The target was a fucolectin tachylectin-4 pentraxin-1 domain-containing protein from Hyloidea, possibly a single domain of it: MKKAEPDLSSIQEKCKNLALHGRATMSSIYKDSNWGFFGMAINGIDGNEDTNYYHGSCFHTHTELSPWWRVDLLESYRISRITITNRGDCCGSKINGAEILVGDSLANNGNNNARCGLVTSLPNGGTQTYDCGEMVGRYVNIVLKGKQQCLHLCEVQIFGD

The starting design was a minibinder of 83 residues: MKYEIKRTYKGYLITVRVIKIDGEWYLKTALNNDALYSERKFKTEAAAKRAYRVTKNQIEDSLPEFAEDFLSAFSDEQLEALL

Co-folded model of the target and the binder:
Amino acid sequence: MKKAEPDLSSIQEKCKNLALHGRATMSSIYKDSNWGFFGMAINGIDGNEDTNYYHGSCFHTHTELSPWWRVDLLESYRISRITITNRGDCCGSKINGAEILVGDSLANNGNNNARCGLVTSLPNGGTQTYDCGEMVGRYVNIVLKGKQQCLHLCEVQIFGD
Amino acid sequence: MKYEIKRTYKGYLITVRVIKIDGEWYLKTALNNDALYSERKFKTEAAAKRAYRVTKNQIEDSLPEFAEDFLSAFSDEQLEALL
Repeated sequence: MKKAEPDLSSIQEKCKNLALHGRATMSSIYKDSNWGFFGMAINGIDGNEDTNYYHGSCFHTHTELSPWWRVDLLESYRISRITITNRGDCCGSKINGAEILVGDSLANNGNNNARCGLVTSLPNGGTQTYDCGEMVGRYVNIVLKGKQQCLHLCEVQIFGD
Repeated sequence: MKYEIKRTYKGYLITVRVIKIDGEWYLKTALNNDALYSERKFKTEAAAKRAYRVTKNQIEDSLPEFAEDFLSAFSDEQLEALL
């Protein structure tokens, strides 16, 4: 069956957030048992853009050297853009210097893949989109290379085909 | 449809489910009849159901990876007390 109008499924796929179908992991999980939630990696790909960490909406590592977060998109895509949403209740400057990496390799936990973007300044609760220029990759990593820091973000959206 | 998945891992019963408390929607991940748990808050039922689907897919693809990450959030003392 063919329609005279544009192929909506193809257009919708280009607009779809690929991360929602992905599998997230991270270098460590910060435990906040006093609040009844944990900053698990999956919090960054559940479609919840709430920036209040205490709502359980953000992922969060321990403070450690070169903390990282990764989503496996399950197959390789041409990635056009990646949008991140920063923690809003405090501490947003801790993301500064984070690198957004795209590629097909898991060498060094995926942290050797090519850079799509560098976070230079993102305020509390800020959202920023990085143009990946159709980089090809199955894995998207966010890493604070060489920094003794914790890594937290509240949503990562990945668009491509 | 019921938005709940249960799996046994290393003697723990892991449950993930959508719940509503005082007008707010949550996705609750719990061990052994909610003896230890984590809750994620959502503004809408649809958002909680979407998060459930993402979580269920990750569990179905690799229960050990999901379970080890979740269990790592608790102390050895807390976990031993459940067994």

Nothing was measured in a lab; structures and outcomes alike were computed.

The site consisted largely of loops. The target offered nonpolar side chains at I29, F37, F38, M40, I42 and I45, and charges at R23 and D46. The binder laid strand 4 along target G36 and H55, helix 1 across target I42, and helix 2 over target F38 and M40. Each candidate was made from, and compared with, the best design so far, called the parent.

The first candidate combined F42A and D69R. In a binder loop, F42 had rested on target N48, while D69 in helix 2 had touched target I29. The prediction was greatly reduced binding, and the pair was dropped. No reliable pose emerged, so the lost ring and the reversed charge both remained possible causes.

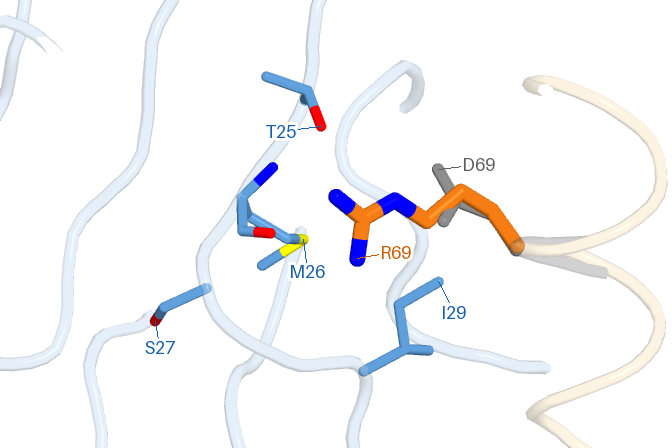
D69R is overlaid on the parent's pose near target T25, M26, S27 and I29, with the old side chain gray, the new one orange and target residues blue. These views use one predicted model apiece and draw its polar contacts as dashes; a bond that most other predictions lack is treated as absent in the text.

In helix 1, R50K replaced an arginine that hydrogen-bonded to the backbone of target G47. This swap in the binder weakened predicted binding and was not kept. The lysine lay against target L20 instead, suggesting that positive charge alone could not replace the reach and bonding geometry of arginine.

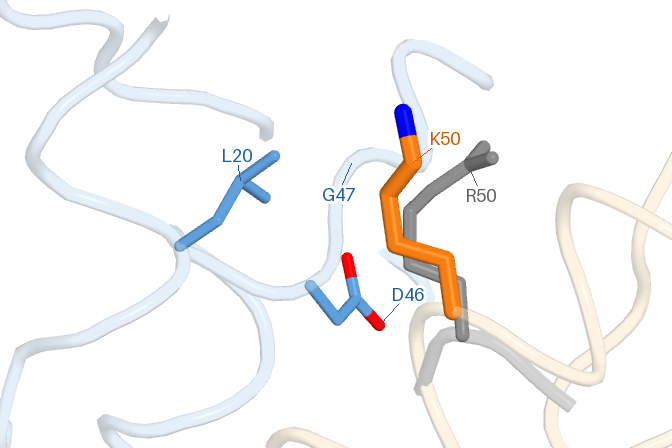
R50K is shown with target L20, D46 and G47.

E39I and N57Y came together. In strand 4, E39 had shared a backbone hydrogen bond with target G36; N57 in helix 1 had no lasting contact. Predicted binding after these swaps was much weaker, and the parent stood. The binder could not be placed with confidence, and neither swap could be blamed alone.

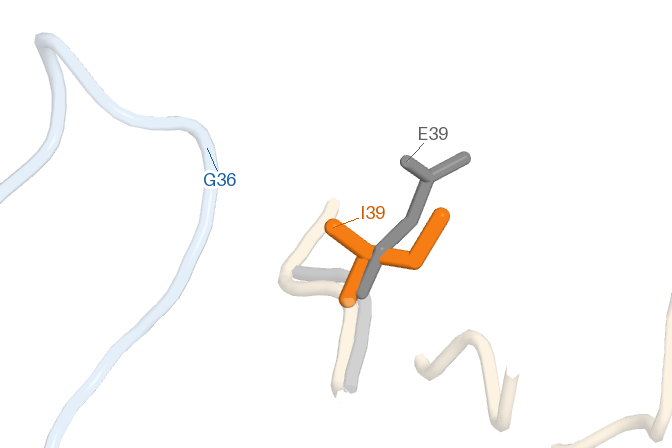
E39I is overlaid on the parent's pose beside target G36.

Y37F removed the hydroxyl from a strand 4 tyrosine that grazed target G36 and F38. Modelling suggested little effect on recognition, and tyrosine stayed. The phenylalanine made no persistent contact, while binder S38 moved its hydrogen bond from the backbone of target F38 to that of G36. The hydroxyl apparently contributed little.

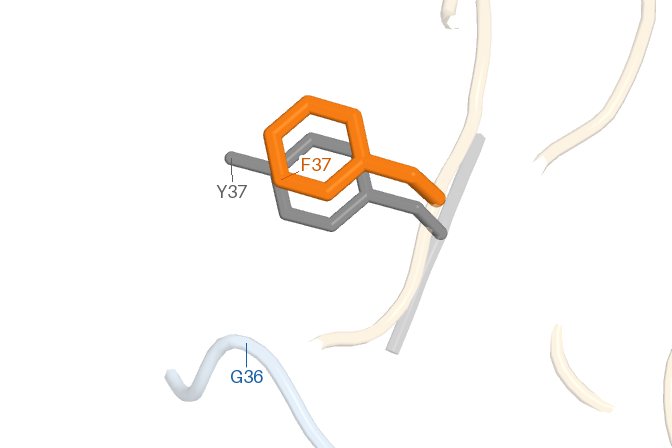
Y37F is shown beside target G36.

S38Y enlarged a strand 4 serine that lay against target F37 and F38 and hydrogen-bonded to the latter's backbone. The point to note was that the predicted interaction hardly changed, so the swap was set aside. Tyrosine preserved those contacts, although binder E39 lost its backbone bond to target G36. There seemed to be room for a ring but no net reward.

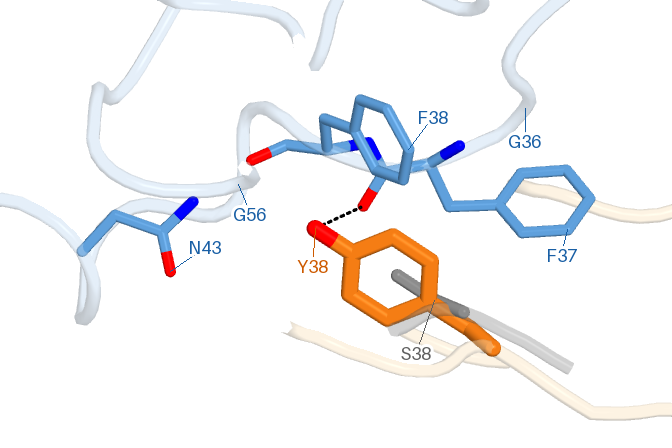
S38Y is shown among target G36, F37, F38, N43 and G56.

Further along strand 4, K41Y replaced a lysine that leaned on target H55 and paired with its backbone. The computed estimate was that binding strengthened, and this candidate became the parent. Tyrosine made the same contacts, which left the gain unexplained, though a flat ring may have suited the histidine better than a flexible, charged chain.

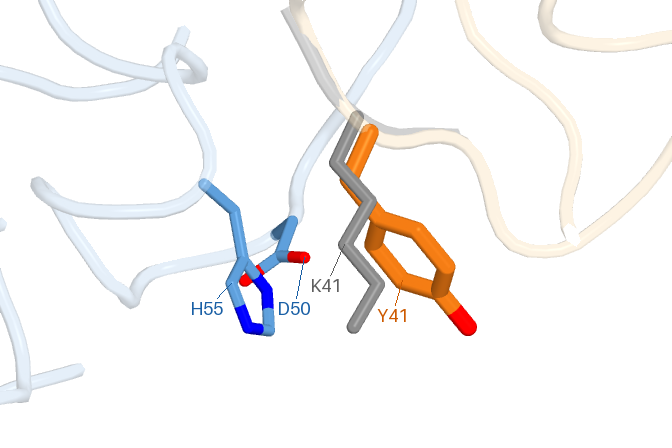
K41Y is shown with target D50 and H55.

V54Y changed a helix 1 valine nestled among target L20, I42, I45 and D46. The predicted call was a large reduction in binding, and valine was retained. No dependable pose was found. Tyrosine was probably too bulky for a mostly nonpolar patch that valine already filled.

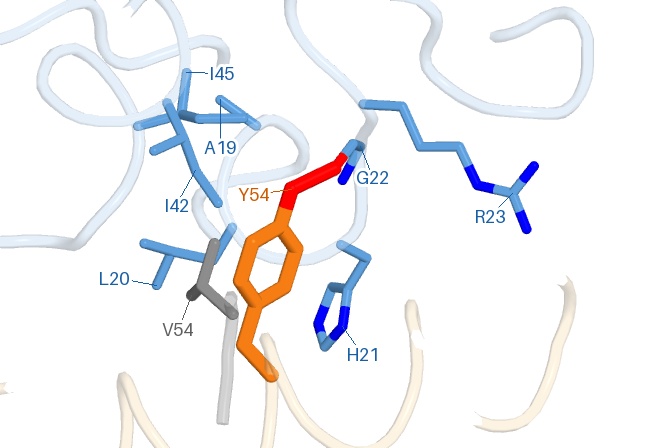
V54Y is shown with target A19, L20, H21, G22, R23, I42 and I45.

The next candidate paired T29V, at a strand 3 position without steady target contact, with N57F, where the asparagine now brushed target R23. These binder swaps sharply weakened predicted binding and were discarded. The pose was uncertain. Both candidates with an aromatic residue at 57 had fared badly, casting suspicion on it, but each carried a second swap.

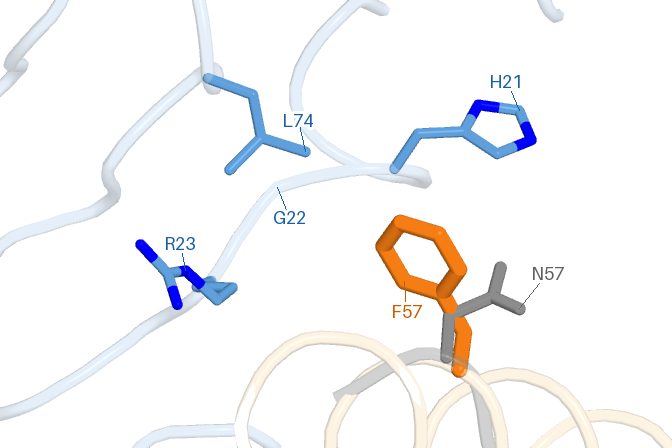
N57F is shown with target H21, G22, R23 and L74.

S38G and E39L altered neighbours in strand 4. In this parent, S38 rested on target F37 and E39 only skimmed target H55. Predicted binding after the pair was stronger, and both were carried forward. G38 lightly touched target G36 and F38, while L39 formed the backbone bond to target G36 seen in the starting design. The strand may have settled more favorably against the loop, though neither swap was tested alone.

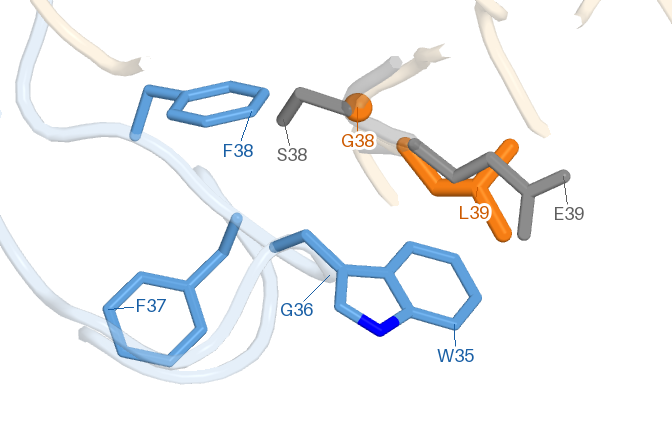
E39L and S38G are shown with target W35, G36, F37 and F38.

D22N neutralized a binder loop residue that had no regular contact with the target. The model suggested that recognition was essentially unaffected, and the parent remained. Asparagine found no partner either, so the position probably lay too far away to matter.

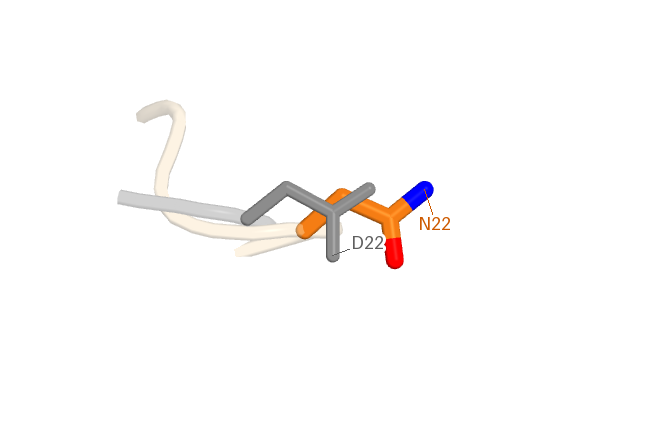
D22N is shown with no target residue near enough to draw.

D69E lengthened an acidic side chain in helix 2 that by now touched target M40 and hydrogen-bonded to the backbone of target A41. The thing to know was that it greatly strengthened the predicted interaction, giving a new parent. Glutamate kept both contacts and also packed against target I29 and A41. Its extra methylene probably let the carboxylate reach the backbone comfortably while covering more nonpolar surface.

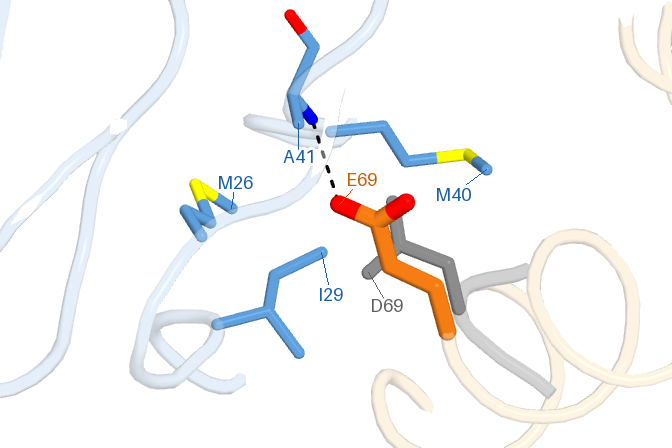
D69E is shown with target M26, I29, M40 and A41.

F74S removed a ring that lay on target F38 from the loop after helix 2. Binding was expected to stay about the same, and the swap was not adopted. The serine's backbone bonded to target K31, and binder A73 gained packing on target I29 and a backbone bond with target D32, while binder T55 left target I42. The new contacts may have offset the losses.

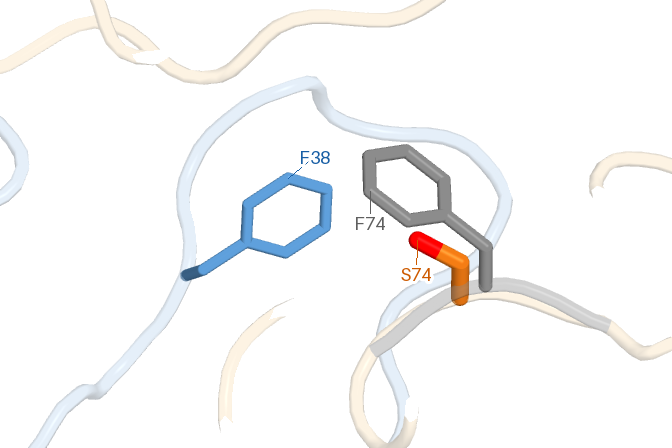
F74S is shown beside target F38.

Within helix 2, F66S replaced a ring that pressed on target M40. The prediction was reduced binding, so phenylalanine stayed. Serine made no stable contact, and binder E69 lost its packing on target I29. The ring likely both covered the methionine and helped position the helix.

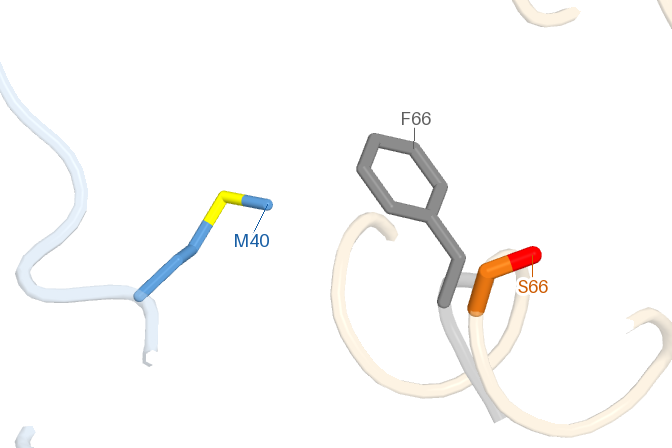
F66S is shown beside target M40.

G38F was combined with Q58S. The strand 4 glycine had grazed target G36, F37 and F38; Q58 in helix 1 had packed against target R23 and I42 and bonded to the backbone of target A24. Together the swaps left predicted binding much as it was, and neither was kept. The new ring met target F38 and M40, the serine at 58 scarcely reached target R23 and I42, and binder S72 gained a backbone bond to target K31. A gain at 38 may have masked a loss at 58.

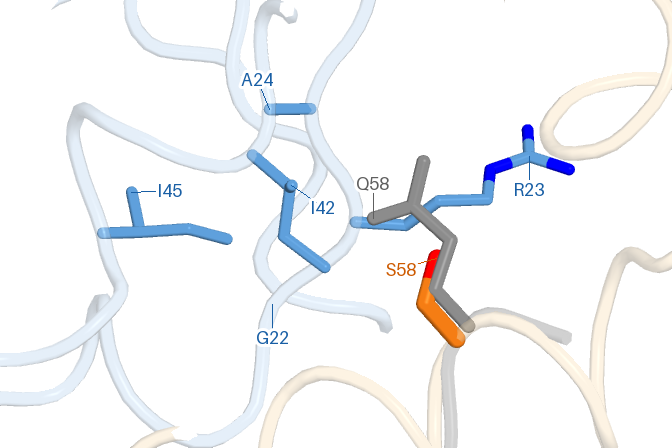
Q58S is shown with target G22, R23, A24, I42 and I45.

N57R put arginine in helix 1 where asparagine had lightly touched target R23. Modelled binding afterwards was weaker, and the parent was retained. The arginine bonded to the backbone of target L20 but lay close to target R23, and repulsion between the positive charges plausibly outweighed that bond.

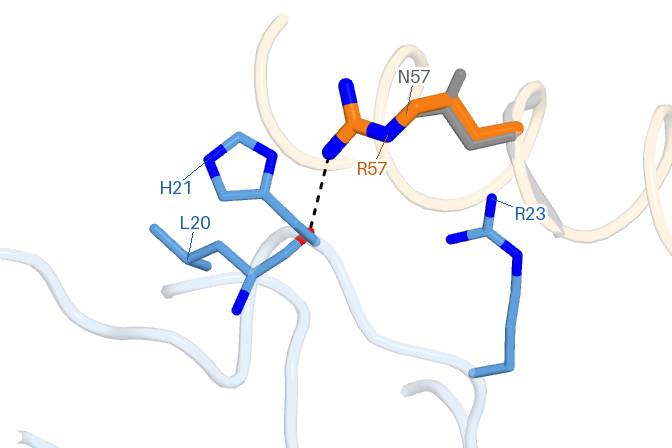
N57R is shown with target L20, H21 and R23.

S72D added a charge in helix 2, where serine had brushed target I29 and K31. Modelling suggested no real change in recognition, and serine stayed. The backbones of binder D72 and F74 bonded to target K31, and binder Q58 gained packing on target A24. No salt bridge to the lysine appeared, perhaps explaining why the charge brought no benefit.

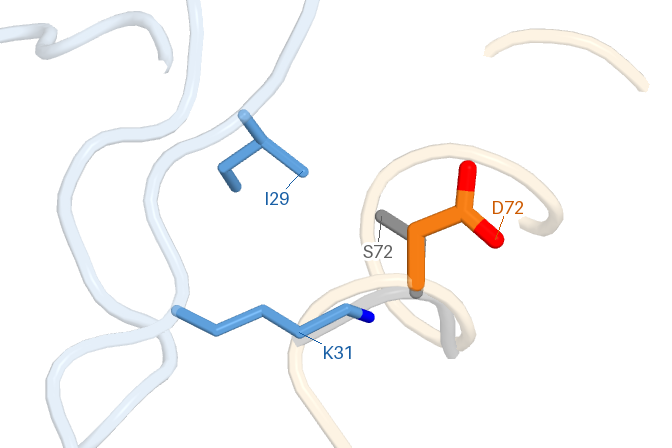
S72D is shown with target I29 and K31.

F70W enlarged a helix 2 ring that sat against target F38 and M40. The main point was that it left the predicted interaction largely alone, and it was not taken up. Tryptophan covered the same residues, while binder T55 lost contact with target I42. Phenylalanine apparently supplied enough surface already.

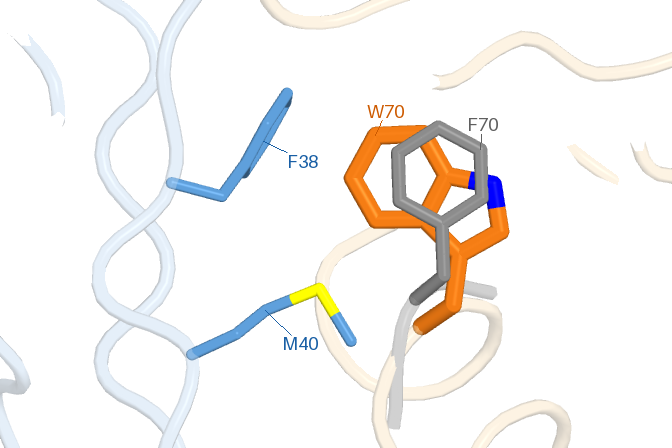
F70W is shown with target F38 and M40.

The best design carried S38G, E39L, K41Y and D69E. It had a confidently modelled interface and ranked far above the start in predicted binding: MKYEIKRTYKGYLITVRVIKIDGEWYLKTALNNDALYGLRYFKTEAAAKRAYRVTKNQIEDSLPEFAEEFLSAFSDEQLEALL

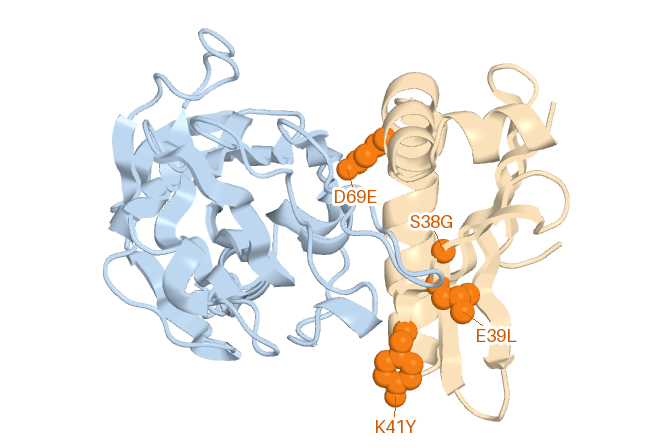
The final complex is shown with the target pale blue, the binder pale orange and the side chains that differ from the start as orange spheres.

Against this target, the predictions favored a strand that hydrogen-bonded to the backbone at target G36 and H55, with tyrosine at binder position 41 and the glycine and leucine pair at 38 and 39. Binder R40 and D61 formed salt bridges with target D46 and R23, respectively, though neither was varied. In helix 1, the preferred residues were arginine at 50, reaching the backbone of target G47, and compact valine at 54, on the patch around target I42. In helix 2, glutamate at 69 gave the largest predicted gain, reaching the backbone of target A41, while aromatic rings at 66 and 70 covered target M40.

The predictions disfavored lysine at binder position 50, a bulky ring at 54, positive charge at 57 and a small polar residue at 66. Aromatic residues at 57 and arginine at 69 were also suspect, but appeared only in paired swaps. Binder positions 22, 37, 72 and 74 tolerated the swaps tried, and added contacts alone did not guarantee stronger predicted binding.